# Designing a minibinder for a bacterial carrier domain-containing protein

The target is a bacterial carrier domain-containing protein, or possibly one domain of it.

Target sequence: MSGSQNEKLKYELKKLIIETCRKTVTPESVSDDEPILGSDSVLGLDSLDVLELSVVFKSRYGVRIADSKEALRVMKSINTLADIIQPE

Starting binder: SNFWVFFMYIPKNELEVKLIIDDINITIRFPLPFPEKGKGSSELMKEIEKIAEEMHRDVKDTPDEDEIILKLIKYLRKMKRLIKEYAKKNQ

Predicted starting complex, target first:
């Protein structure tokens, strides 16, 4: 089962992002497939949020993100992030 | 861990910050709210330099790479807020 099919993991990721980045939205308001970066998304993550999350994801899931471009790719959506954490 | 932070005033009125921590290489750019020539740029840059000095003092004895990164984020957010406030004040 890939991470994007794992509803428990995706909910935990939404909670972790909201708590880490001190957002005021609920996990239920976050779409699985829509962008999580930028002012037009519900989460509205900026580059500093992405960097902070890379530290947390390394600690929690062992995911290592070595540069800014990789970080943007990995954090495209909740589904993309979940598939990186749990590829199969 | 070796760590390096580089600040560079680049064309188009941007502040570029490069973070190099072992094999991690991250570049962040902040737009600066100046006309190409303006008195406000000197004042803002002095305040950014004060934050950078505080950052170096806070980080210099920090051995853990992840803790270094989290501290740097704190000061970079402070710089971003400062730049935003200057932009608003000069509208």

All structures and binding outcomes described here are computed predictions, not measurements.

## The binder's third strand and second helix

Q: Trial 1 changes I to M at position 26, on the binder's third strand, where isoleucine rests against target L51 and D67. Does this reduce affinity?

A: No, predicted affinity increases, and this becomes the best design so far. M26 lies against target I65 and D67. Farther along the strand, binder I28 meets target L51, binder F30 meets target L48, and binder R29 gains a backbone hydrogen bond to target S47. The flexible, unbranched methionine may let the whole strand settle closer.

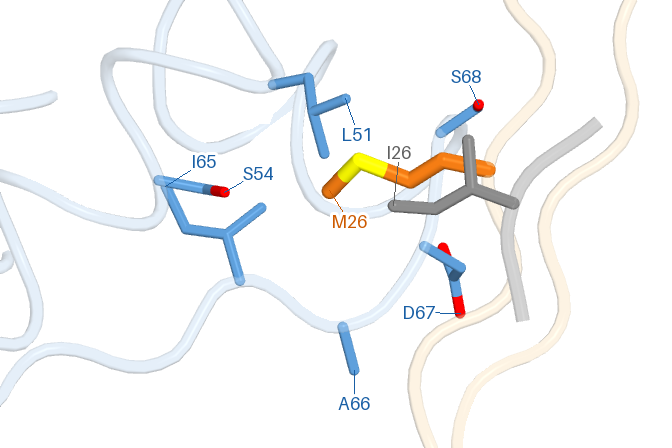
I to M at position 26 near target L51, I65 and D67, with the old side chain in gray, the new one in orange and target residues in blue. The close-ups each come from a single predicted structure, whose polar contacts are dashed; only those that persist from model to model count as bonds in the text.

Q: Trial 2 changes T to I at position 27, which has a backbone hydrogen bond to target S68. Is this variant worth pursuing?

A: No, it is predicted to bind far worse, so T27 stays. The binder sits differently, and its I27 makes no lasting target contact. A larger, nonpolar side chain may fit poorly where the backbone approaches the target.

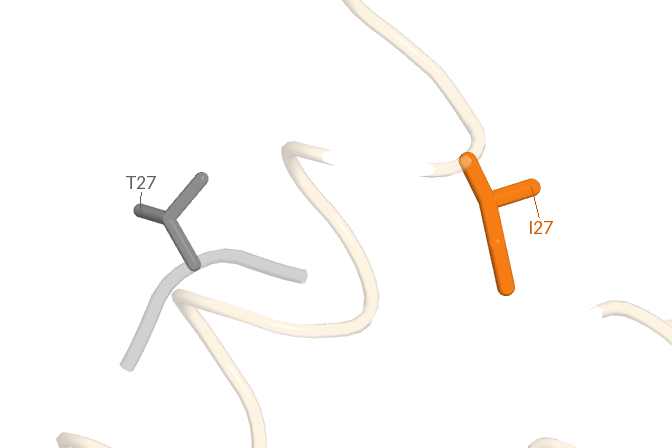
T to I at position 27, with the earlier binder overlaid on the variant.

Q: Trial 3 changes K to H at position 80, on the binder's second helix, where lysine forms a salt bridge with target D46. Should this bind worse than the best design so far?

A: Yes, predicted binding is worse, and the replacement is dropped. H80 has no stable partner, probably because histidine is shorter and mostly uncharged. Contacts appear elsewhere, but binder I28 and R29 lose their hold on target L51 and S47.

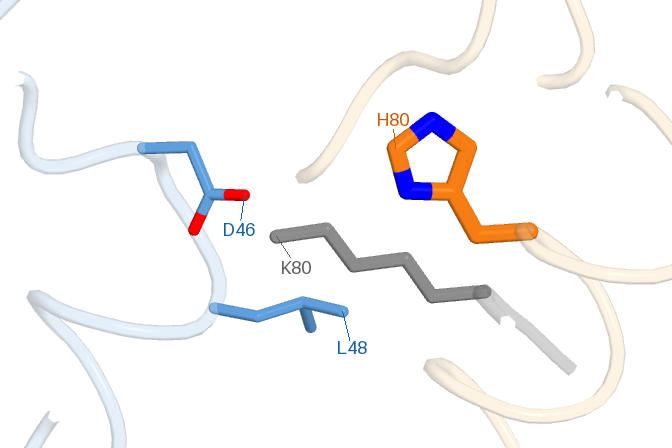
K to H at position 80, with target D46 and L48.

Q: Trial 4 changes N to E at position 25, whose backbone hydrogen-bonds to that of target A66. Does this damage binding?

A: It doesn't; modelled binding is stable, and N25 stays. E25 keeps that bond and also pairs with the backbone of target S68. These are main-chain interactions, which may explain why the side chain matters little.

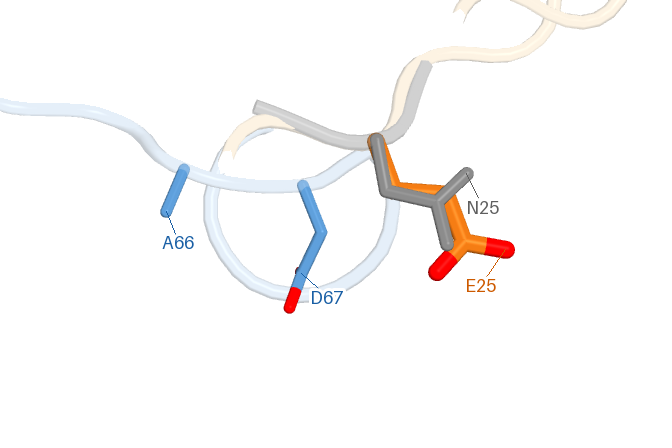
N to E at position 25, with target A66 and D67.

## The target's acidic residues and neighboring leucines

Q: Trial 5 changes R to K at position 77. This helix arginine touches target L48 and forms a salt bridge with target E52, but lies near the target's positively charged R22. Does affinity fall?

A: No, predicted affinity rises, and K77 is carried forward. Lysine keeps the L48 contact and the E52 bridge without the close approach to R22, so the gain plausibly comes from reduced repulsion.

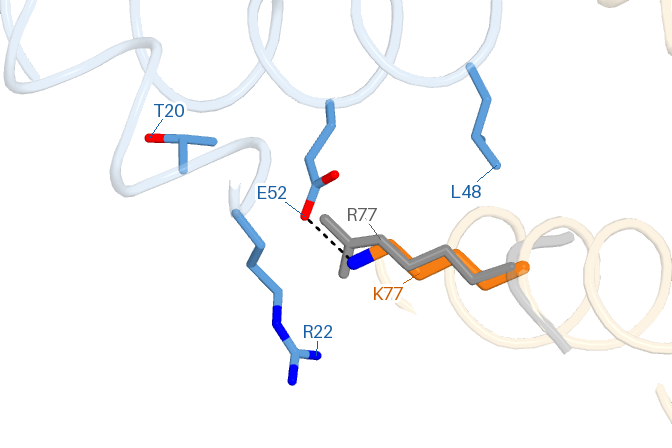
R to K at position 77, with target R22, L48 and E52.

Q: Trial 6 changes I to F at position 73, a helix residue nestled against target L51 and E52. Is this one worth pursuing?

A: No, it is expected to bind much worse, and I73 stays. F73 touches target L48 and E52 but not L51, while binder K77 loses both its L48 contact and its E52 bridge. The bulky ring seems to crowd out its neighbor, and new contacts elsewhere do not compensate.

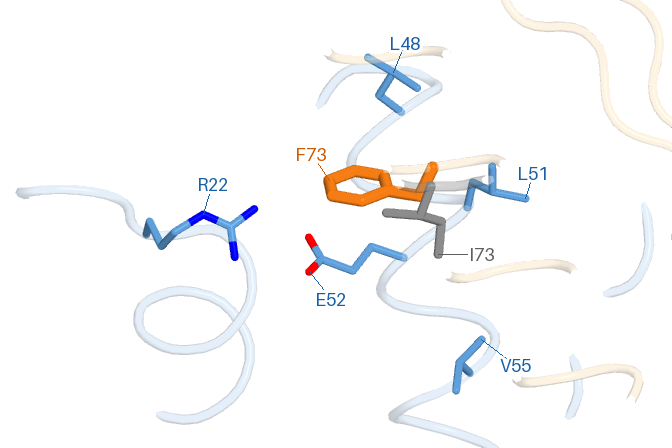
I to F at position 73, with target L48, L51 and E52.

Q: Trial 7 combines I to R at position 20 with K to R at position 80. Binder I20, on the second strand, has no regular target contact, while K80 pairs with target D46. Should we expect weaker binding?

A: No, predicted binding improves, and both replacements join the best design so far. R20 still has no regular contact, whereas R80 lies against target D46 and L48 and forms salt bridges with D46 and D49. Arginine's broad charged group suits neighboring acids, making R80 the likelier contributor, though this trial alone cannot separate the two.

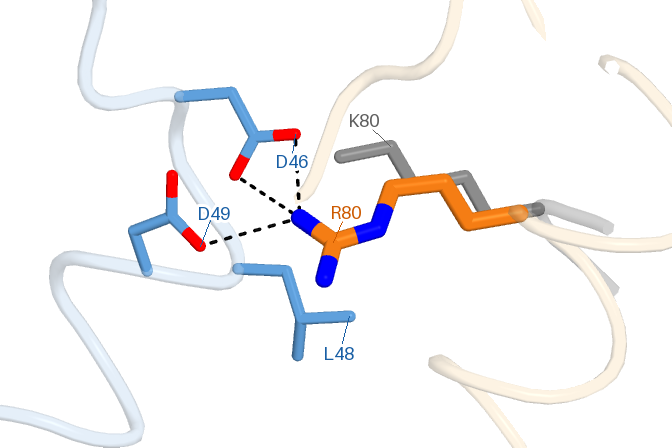
K to R at position 80, with target D46, L48 and D49.

## Along the third strand

Q: Trial 8 combines N to E at position 25 with I to V at position 28. Binder N25 bonds to the backbone of target A66, and I28 touches target S47, L48 and L51. Does the pair harm binding?

A: It doesn't; computed binding holds steady, and neither is kept. E25 again adds a backbone bond to target S68, and V28 retains isoleucine's partners. Binder M26 and I69 also reach target S68 and V55, respectively, without evident benefit.

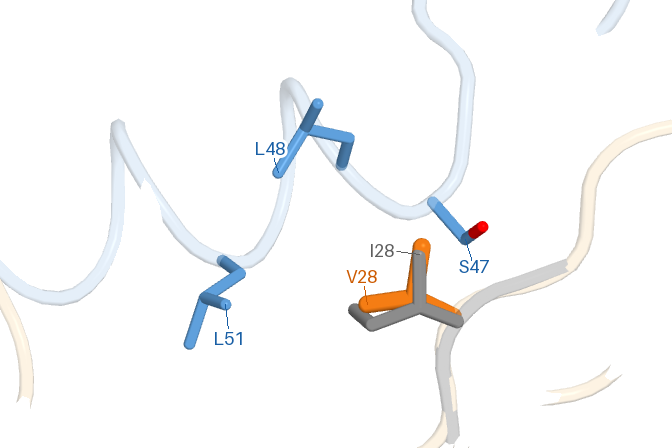
I to V at position 28, with target S47, L48 and L51.

Q: Trial 9 changes I to G at position 24 and K to R at position 84. Binder I24 only grazes target A66, and K84, on the second helix, has no lasting contact. Is affinity reduced?

A: No, predicted affinity is about the same, and neither is adopted. G24 brushes target A66 and D67, R84 forms a salt bridge with target D46, and binder L19 reaches target L51. However, binder N25 loses its bond to target A66, and M26 leaves target I65. Gains and losses may cancel.

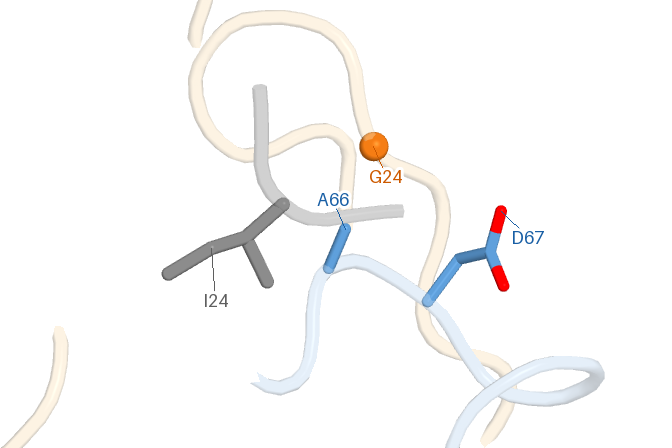
I to G at position 24, with target A66 and D67.

Q: Trial 10 changes only I to V at position 28, which sits against target S47, L48 and L51. Is valine worth pursuing by itself?

A: Not for binding, which is essentially unchanged in the prediction, so I28 stays. V28 touches the same residues, and binder I69 picks up target V55. A slightly smaller branched side chain apparently covers this patch adequately.

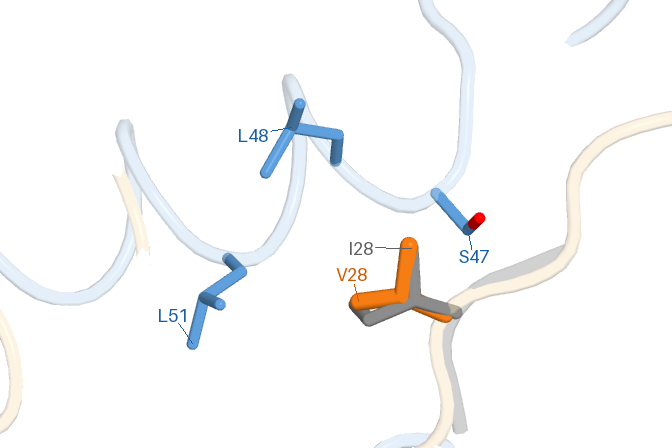
I to V at position 28, beside target S47, L48 and L51.

Q: Trial 11 changes T to F at position 27 and F to Y at position 30. Binder T27 has its backbone bond to target S68, and F30 leans on target L48. Should this bind worse than the best design so far?

A: Yes, it is predicted to bind far worse, and both are discarded. The binder shifts, leaving F27 skimming target S47 and Y30 skimming target S47 and L72. The second helix gains contacts, but binder D23, N25 and M26 lose theirs with target R64, A66 and L51, respectively. Trial 2 casts suspicion on position 27, although Y30 may share the blame.

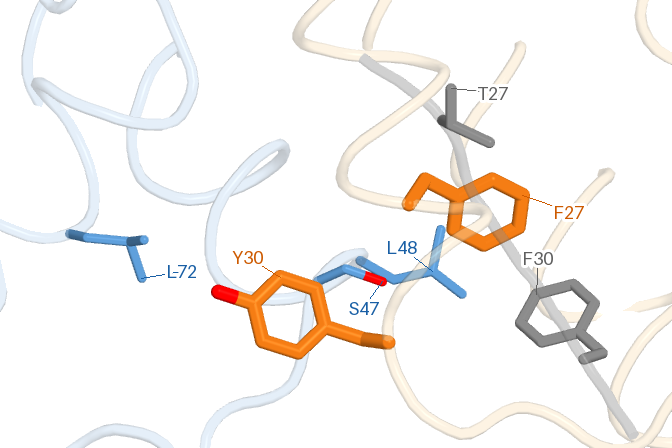
T to F at position 27 and F to Y at position 30, with target S47, L48 and L72 and the earlier binder overlaid on the variant.

Q: Trial 12 changes R to I at position 29, which has a backbone hydrogen bond to target S47. Does binding suffer?

A: It doesn't; predicted binding is stable, and R29 stays. I29 makes the same bond, which suggests that the backbone does the work here.

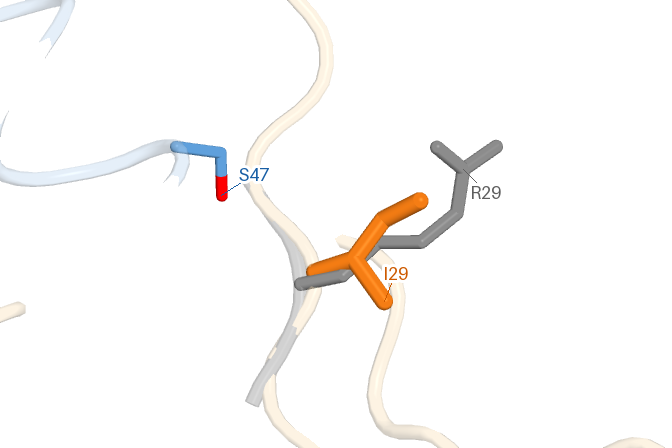
R to I at position 29, with target S47.

Q: Trial 13 joins I to V at position 28 with R to I at position 29. Binder I28 touches target S47, L48 and L51, and R29 bonds to that same S47. Does the combination lower affinity?

A: No, modelled affinity is steady, and neither is kept. All those contacts persist, and the replacements appear as neutral together as they are apart.

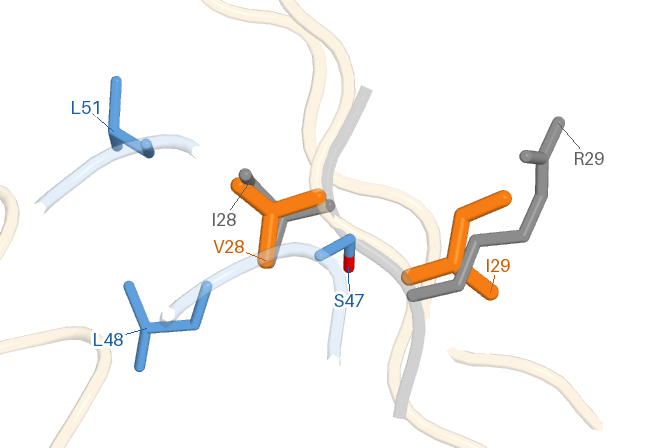
I to V at position 28 and R to I at position 29, with target S47, L48 and L51.

## The binder's helices and the loop before the third strand

Q: Trial 14 changes M to L at position 45, a residue of the binder's first helix with no consistent target contact. Is this variant worth taking further?

A: Not for binding; the prediction is about the same, so M45 stays. L45 does not engage the target either, which probably explains the result.

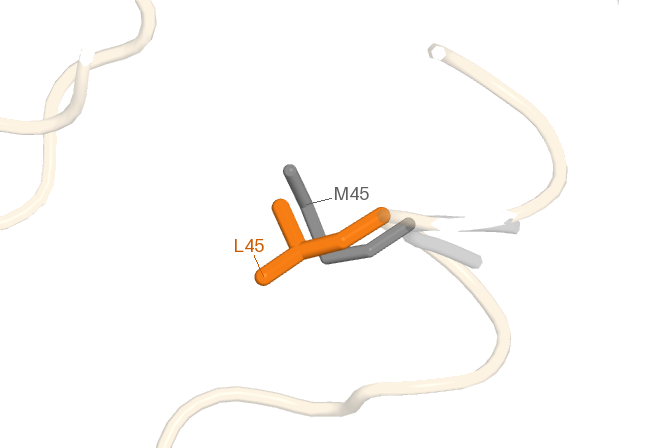
M to L at position 45 of the binder.

Q: Trial 15 changes D to E at position 23 and R to I at position 29. Binder D23, in a loop, forms a salt bridge with target R64, and R29 bonds to target S47. Should binding be weaker?

A: No, it is expected to be about the same, and neither is adopted. E23 keeps the bridge and also rests against R64, while I29 keeps the backbone bond. Either acid seems able to supply the charge.

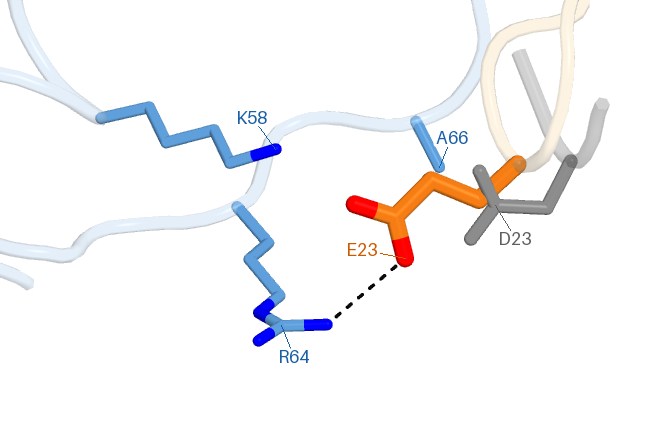
D to E at position 23, with target K58, R64 and A66.

Q: Trial 16 changes L to D at position 76, where the second helix presses on target L48. Does this damage binding?

A: It does; predicted binding suffers greatly, and L76 stays. The binder can no longer be placed reliably, so there are no new contacts to interpret. A likely cause is the cost of burying a charge against a nonpolar leucine.

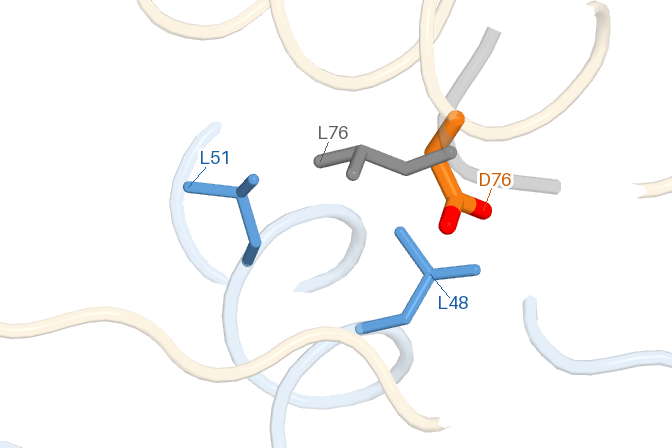
L to D at position 76, with target L48 and L51.

Q: Trial 17 changes R to K at position 80. The arginine touches target D46 and L48 and forms salt bridges with target D46 and D49. Does lysine reduce affinity?

A: Yes, predicted affinity decreases, so R80 stays. K80 holds only the D46 bridge, and a new bridge from binder D66 to target K58 does not make up the difference. Because binder R20 is still present, this isolates the benefit of R80, which probably comes from its wider reach.

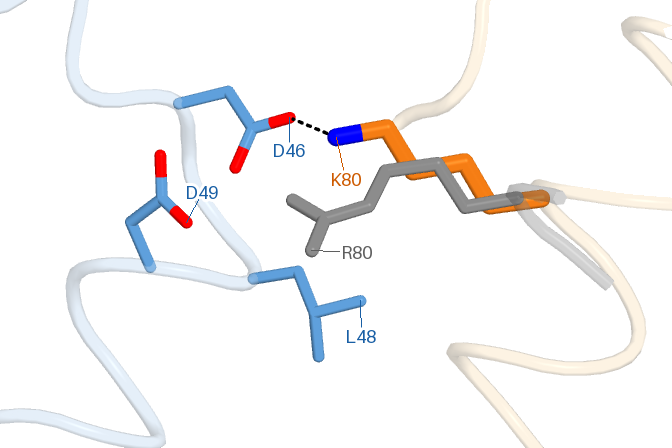
R to K at position 80, with target D46, L48 and D49.

## The whole interface

The best design overall comes from trial 7 and is predicted to bind far better than the start, with a confidently modelled interface. It carries I to R at position 20, I to M at position 26, R to K at position 77 and K to R at position 80. Binder R20 is never tested alone, so its value is unknown.

Final binder: SNFWVFFMYIPKNELEVKLRIDDINMTIRFPLPFPEKGKGSSELMKEIEKIAEEMHRDVKDTPDEDEIILKLIKYLKKMRRLIKEYAKKNQ

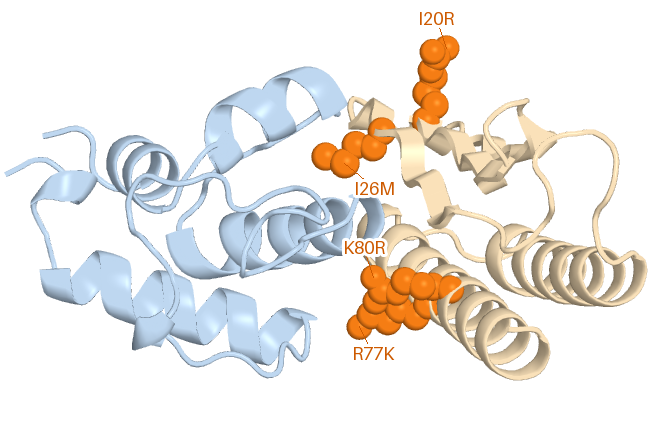
The whole complex, with the target in pale blue, the binder in pale orange and side chains that differ from the start as orange spheres.

The predictions favor a binder that covers target L48 and L51 with well-fitting nonpolar side chains: M26, isoleucine or valine at 28, and F30 on the strand, with I73 and L76 on the helix. Around this patch they favor complementary charges: lysine at 77 for target E52, arginine at 80 for target D46 and D49, and an acid at 23 for target R64.

Binder positions 25, 27 and 29 supply backbone hydrogen bonds to target A66, S68 and S47. Positions 25 and 29 tolerate the replacements tried, whereas 27 does best as threonine. The predictions argue against a larger nonpolar residue at 27, a bulky ring at 73, an acid at 76, lysine or histidine in place of arginine at 80, and a positive charge that comes too near target R22.